Mutating a minibinder against a clam cobalamin binding intrinsic factor-like protein

The binder covered a patch of helix, strand and loop on a cobalamin binding intrinsic factor-like protein from Veneridae, the venus clams. The surface mixed hydrophobic and charged side chains with exposed backbone. The binder was a minibinder of 65 residues.

The target sequence, possibly a single domain of the protein: MDTKLLVIVLCLMVTVSWTQDDQCKEGKRCRKFFQYTINNQLQKPYFRSSINLRVYPFVRMIRYMEEAVLINPEGFINFRANFTSPYGYYVDTIHLLTEAYKVNKTYWQISNSSGPLDVGVSSYKPVPGDKILFNFTQGGHCGRN

The starting binder sequence: MSYTREEFAKFLKEYLSKRGNIAPALIIGRRILREIKENPEGVTPEDIELFERVLDGEISPESLN

Here is the predicted structure of the unmutated complex.
Amino acid sequence: MDTKLLVIVLCLMVTVSWTQDDQCKEGKRCRKFFQYTINNQLQKPYFRSSINLRVYPFVRMIRYMEEAVLINPEGFINFRANFTSPYGYYVDTIHLLTEAYKVNKTYWQISNSSGPLDVGVSSYKPVPGDKILFNFTQGGHCGRN
Amino acid sequence: MSYTREEFAKFLKEYLSKRGNIAPALIIGRRILREIKENPEGVTPEDIELFERVLDGEISPESLN
């Protein structure tokens, strides 16, 4: 095999890789995303808002909820939470809709594609391709959020 | 910089309490912490880690001095 030909092929492969890196630097959409959705089909006024957010290493769900409010304040408006030990922030309000579990068994259920999460927003770290749903839910099940 | 360690700890305790209006307080708190990191006069790396953990909900805001 001609050594000069091998070097040329290797340089071309490096150039292609570098070109892909340059395109990623120009766009925030080069990184993997996850989908964050809030949904209320239970109590008027009904609402559903979704946003795709860039995943960062080790960043917890609550920080992405902050970003959603900043990026789309009309769709996400606000959220309220209370610190709880040992689970961290417990989200009781999304948009303008507050849970009333002791009154009517309503709450914000957090789920991914596999079902309800077993940790809250202070612990869960979204991964690329996640579809995280906050669904305003009524029922006798106590879930973590 | 306009935020001392004590001033920021007081902000976090006051606005991230159990009944706090969380999203605005977290958003403002993240911005203040970014400014502290850029000029951390009088704020130790350990203080910065504690503030990040409070903002994330790993430890209680009421645990700050």

The target's helical face offered I62, R63, E66, V69 and L70, its strands offered F79 through F83, G88 and Y89, and its loops added R60, N78 and S122. All structures and effects on binding described here were computed, and none has been tested by experiment. Each variant was built on the running best, initially the starting design, and compared with it.

Once G57A was introduced, the binder was predicted to bind the target far more loosely. Binder G57 lay in a loop, just brushing target F83, G88, Y89 and S122, and with alanine there the complex had no reliable pose. Glycine fits tight spaces and allows backbone angles that other residues resist, so even a methyl group may have crowded the site or strained the loop.

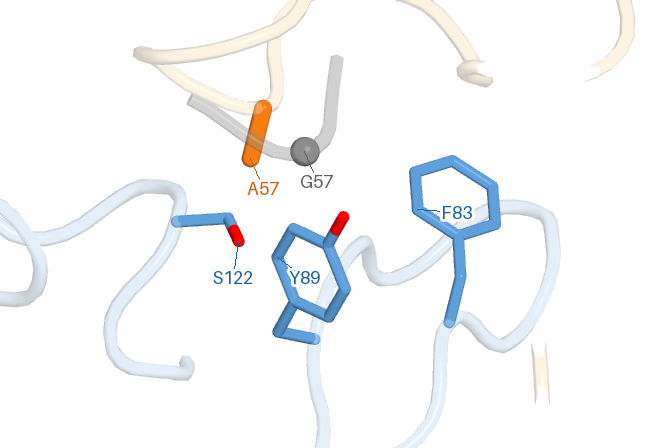
G57A beside target F83, Y89 and S122, with the old side chain gray, the new one orange and target residues blue, as in the other close-ups. Dashes in these pictures mark polar contacts in a single prediction; the text follows the consensus of the predictions, so the two can differ.

The R19N+A23G+G29A variant's predicted affinity decreased. Binder position 23, in helix 2, kept its backbone hydrogen bond to target F79 but stopped packing against that residue. Loop position 19 still only grazed target N82, and position 29 made no lasting contact. Binder P24 and L26 gained packing on target N78 and Y89, respectively. Losing the alanine methyl, and with it some helix stability, was a plausible cost, though the mutations were not separated.

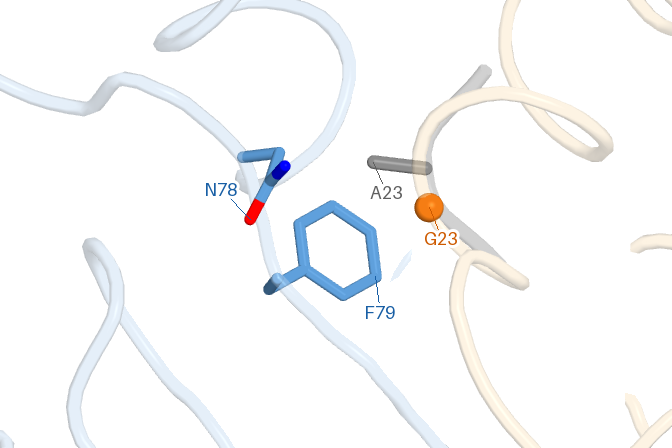
A23G with target N78 and F79.

For I22V+L26Y+D56E, modeled binding was much weaker than that of the running best. Binder I22 had packed on target F79, R80, A81 and Y89, whereas valine reached only R80. In helix 2, tyrosine kept leucine's contacts with target I62, E66 and F79, added Y89, and hydrogen bonded to the A81 backbone. Binder E56 preserved aspartate's salt bridge to target R60 and backbone hydrogen bond to S122. The ring may have been too bulky despite its new contacts, but no single mutation could be blamed.

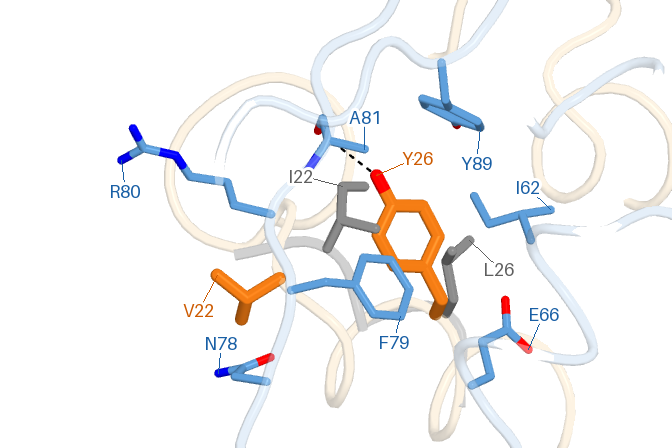
L26Y and I22V near target I62, E66, F79, R80, A81 and Y89, with the old binder laid onto the new pose.

Following I27H, the binder was predicted to bind far more weakly. Binder I27, in helix 2, had rested against E66, V69 and L70 on the target's helix, and the histidine variant could not be placed with confidence. A flat, polar ring was probably a poor substitute for an aliphatic side chain against the greasy valine and leucine.

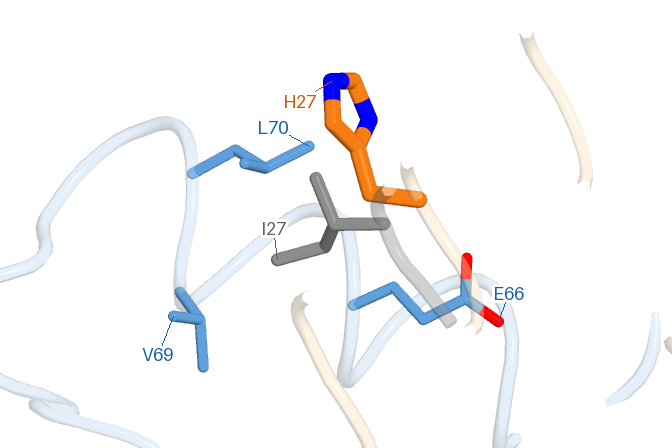
I27H with target E66, V69 and L70.

With I59V in place, the binder was expected to bind about as before, and the mutation was not kept. Both isoleucine and valine at this binder loop position made only glancing contact with target F83, so the missing carbon apparently contributed little.

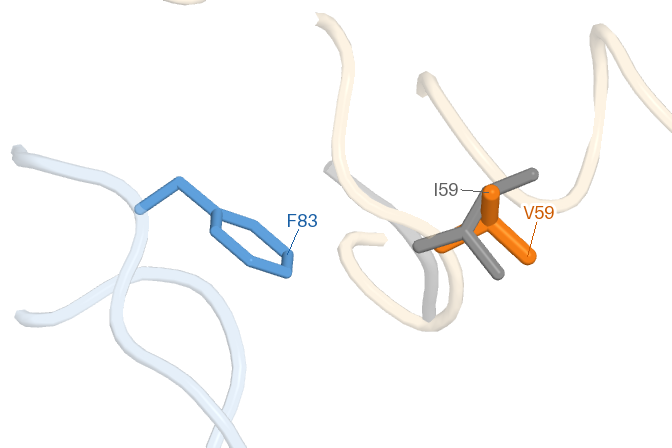
I59V with target F83.

The L26V+L55I+S60T variant's computed affinity fell sharply, and no dependable pose emerged. Binder L26 had packed on target I62, E66 and F79, L55 in helix 3 had skimmed target Y89, and loop residue S60 had lain against target F83. All three replacements branch at the beta carbon, putting bulk next to the backbone, which helices tend to disfavor. Valine also shortened the reach of position 26. Any of these changes could have contributed.

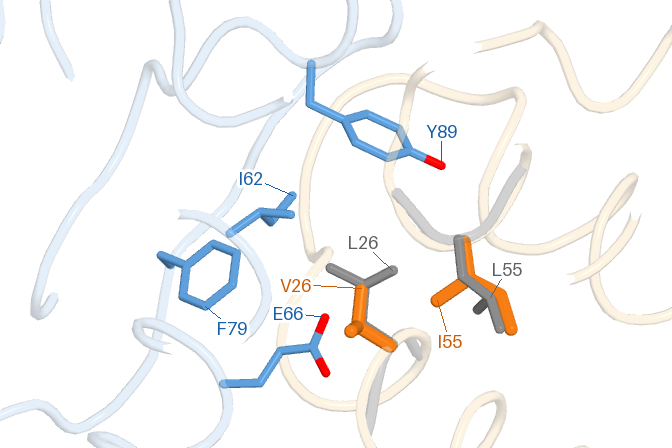
L26V and L55I with target I62, E66, F79 and Y89, the variant laid onto the earlier design's pose.

For R30Q, predicted binding was weaker than that of the running best. Binder R30, in helix 2, had formed a salt bridge with target E66 and packed on both E66 and R63, despite sharing R63's positive charge. Glutamine removed that repulsion and hydrogen bonded to R63, but lost its hold on E66. The arginine's interaction with E66 seemed to be worth more than the nearby like charge cost.

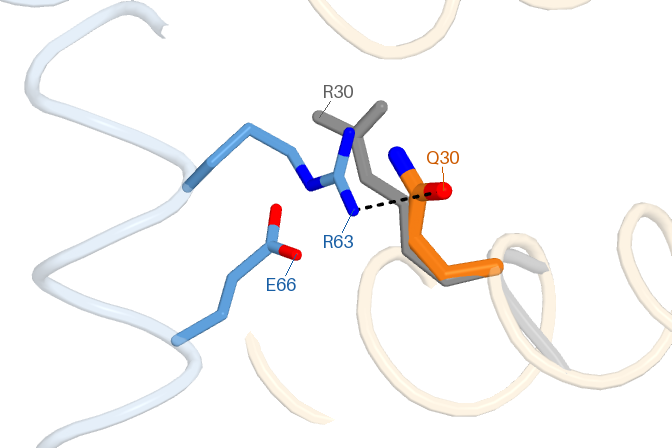
R30Q with target R63 and E66, the old binder laid onto the new pose.

Following G57L, modeled binding was far weaker. The light contacts of binder G57 with target F83, G88, Y89 and S122 gave way to an uncertain pose, as they had with alanine. That small and large side chains both fared badly suggested a need for glycine itself, whether for space or for loop geometry.

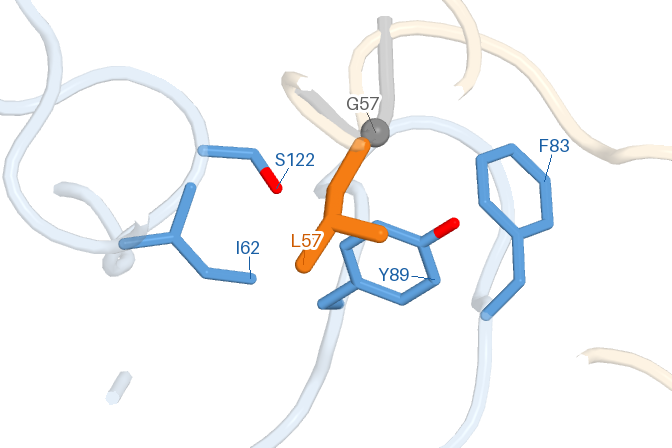
G57L with target I62, F83, Y89 and S122, the variant laid onto the earlier design's pose.

Once R19K+L50E+S60N was introduced, the binder was predicted to bind more tightly, and this variant became the running best. Binder R19 had only brushed target R80 and N82, while lysine packed on N82. Binder N60 lay against target F83 as serine had, and position 50 in helix 3 had no sustained target contact with either side chain. Closer packing at 19 may have helped, but the credit belonged to the three mutations together.

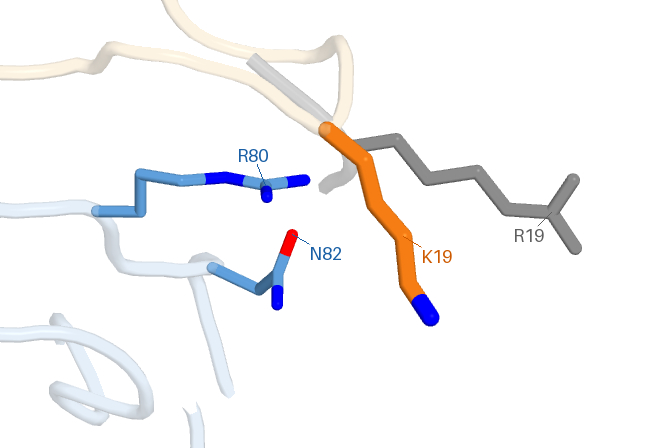
R19K with target R80 and N82.

The V54L+G57N+E58Q variant's predicted affinity dropped steeply, with no trustworthy pose. Binder V54, in helix 3, had made a backbone hydrogen bond to target Y89, and loop residue E58 had formed a salt bridge with target R60, which neutral glutamine cannot do. Given the earlier results at 57, losing the glycine might have been enough, so this variant said little about the other two positions.

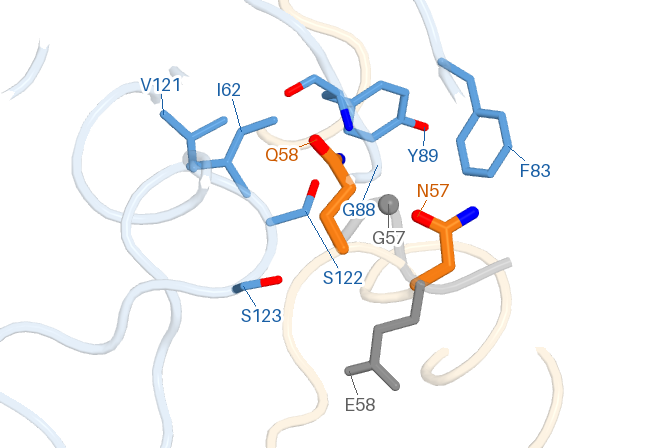
G57N and E58Q near target I62, F83, G88, Y89 and S122, the variant laid onto the earlier design's pose.

For L26I, computed binding was much weaker than that of the running best. Leucine had nestled against target I62, E66 and F79, but its isomer yielded no convincing pose. The two have the same size and similar hydrophobicity, which pointed to shape: leucine branches one carbon farther from the backbone. A close fit for leucine would also be consistent with the poor showing of the variants containing valine or tyrosine here.

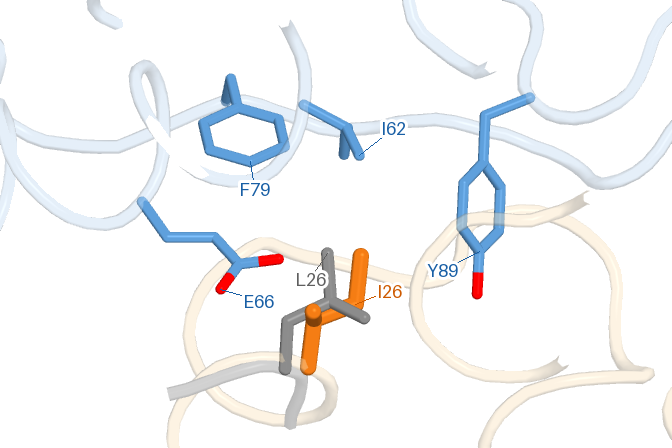
L26I with target I62, E66, F79 and Y89.

Following E58H, the binder was predicted to bind about as strongly as before, and the running best stood. Histidine traded the salt bridge to target R60 for a hydrogen bond and still packed on that residue. It also packed on target S122 and hydrogen bonded to its backbone, while binder L26 gained contact with target Y89. These additions may have offset the lost charge pairing.

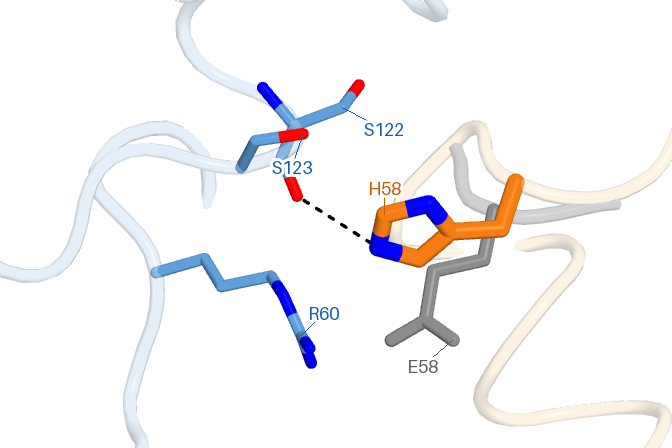
E58H with target R60, S122 and S123.

With I22T, the binder was expected to bind more tightly, and the mutation was carried forward. This loop position gave up packing on target F79, A81 and Y89 and kept only R80. Elsewhere, binder A23 gained packing on target N78, L26 reached target Y89, and L55 made a backbone hydrogen bond to Y89, although binder P61 lost contact with target F83. The smaller, more polar residue may have let its neighbors settle closer. Valine had also retained only R80, but its two accompanying mutations prevented a clean comparison.

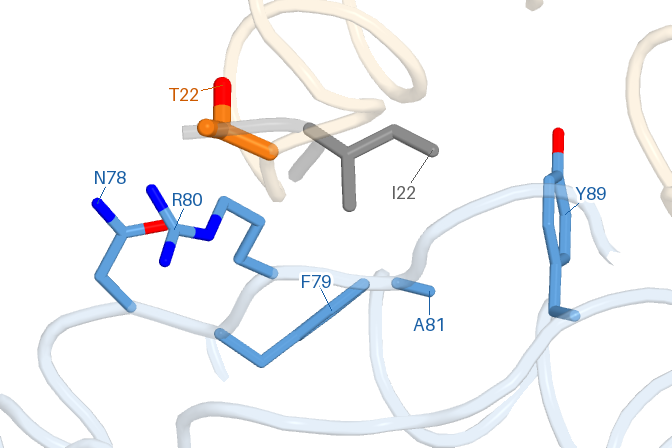
I22T with target N78, F79, R80, A81 and Y89.

The R30K variant's modeled affinity decreased greatly. Arginine had packed on target R63 and E66 and formed a salt bridge with E66, whereas lysine left the binder without a well-defined pose. Positive charge alone was evidently insufficient. Together with the glutamine result, this suggested that the site depended on arginine's reach and its broad guanidinium group, which can donate several hydrogen bonds.

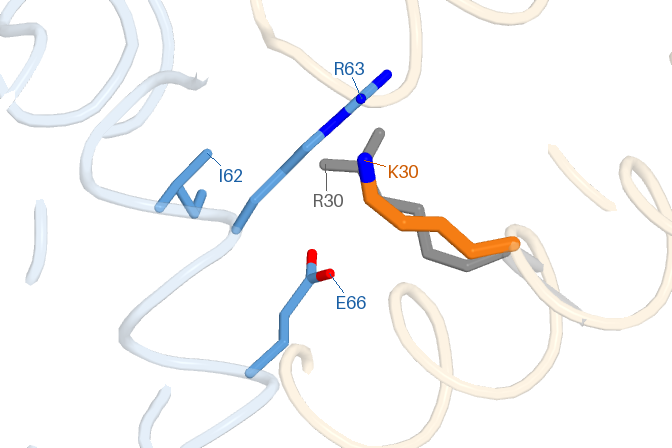
R30K with target I62, R63 and E66.

For V54E, predicted binding was far weaker than that of the running best, and the pose was unreliable. Binder V54 had hydrogen bonded to target Y89 through its backbone, which glutamate could in principle also do, so the contacts did not explain the loss. A charge in place of a hydrophobic side chain may have unsettled helix 3.

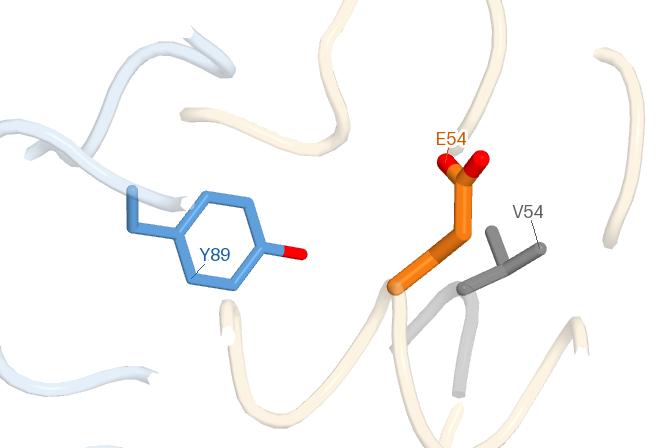
V54E with target Y89, the variant laid onto the earlier design's pose.

Following N21A, the binder was predicted to bind more strongly, making this the new running best. Binder loop residue N21, initially hydrogen bonded to target N78, by now packed on target Y89 and bonded to the backbone of A81. Alanine lost the side-chain hydrogen bond but kept the backbone-to-backbone bond and the Y89 packing, and binder P61 regained contact with target F83. Perhaps the amide had cost more to strip of water than its bond repaid.

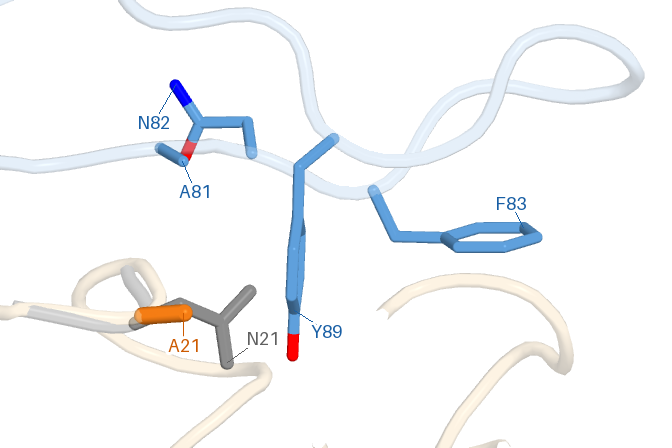
N21A with target A81, N82, F83 and Y89.

Once V54E was introduced again, now alongside A21, the binder was predicted to bind more loosely than the running best. This time the pose held: binder E54 kept the backbone hydrogen bond to target Y89, and binder A21 gained packing on target A81. The milder penalty suggested that N21A made the complex more tolerant. Glutamate was nevertheless unfavorable in both backgrounds, for reasons the contacts did not reveal.

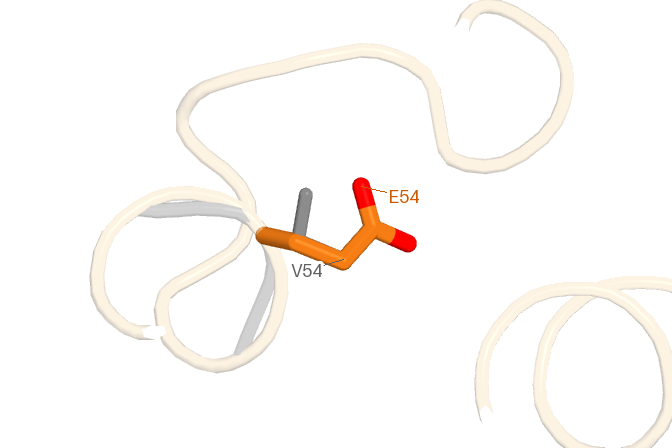
V54E, with the old binder laid onto the new pose and no target residue near enough to be drawn.

The best design overall carried R19K+N21A+I22T+L50E+S60N. It had a confidently modeled interface and was predicted to bind far more strongly than the starting design.

Its sequence: MSYTREEFAKFLKEYLSKKGATAPALIIGRRILREIKENPEGVTPEDIEEFERVLDGEINPESLN

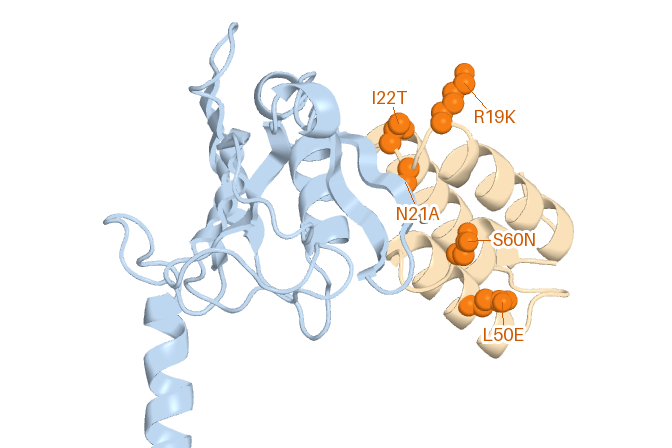
The whole final complex, with the target pale blue, the binder pale orange and side chains that differ from the start as orange spheres.

Against this target, the predictions favored a binder helix with leucine at 26 against target I62, E66, F79 and Y89, isoleucine at 27 against target V69 and L70, and arginine at 30 paired with target E66. Along the target's strand, they favored small residues: alanine at 21 and 23, with backbone hydrogen bonds to target A81 and F79, and threonine at 22 against target R80.

The other part of the interface rested on backbone hydrogen bonds from binder V54 and L55 to target Y89, glycine at 57, and salt bridges from binder D56 and E58 to target R60, with binder N60 and P61 against target F83. Histidine at 58 and valine at 59 were tolerated, while K19, E50 and N60 were supported only as a set. The predictions argued against adding a side chain at 57, reshaping the leucine at 26, or placing histidine at 27, glutamine or lysine at 30, or glutamate at 54.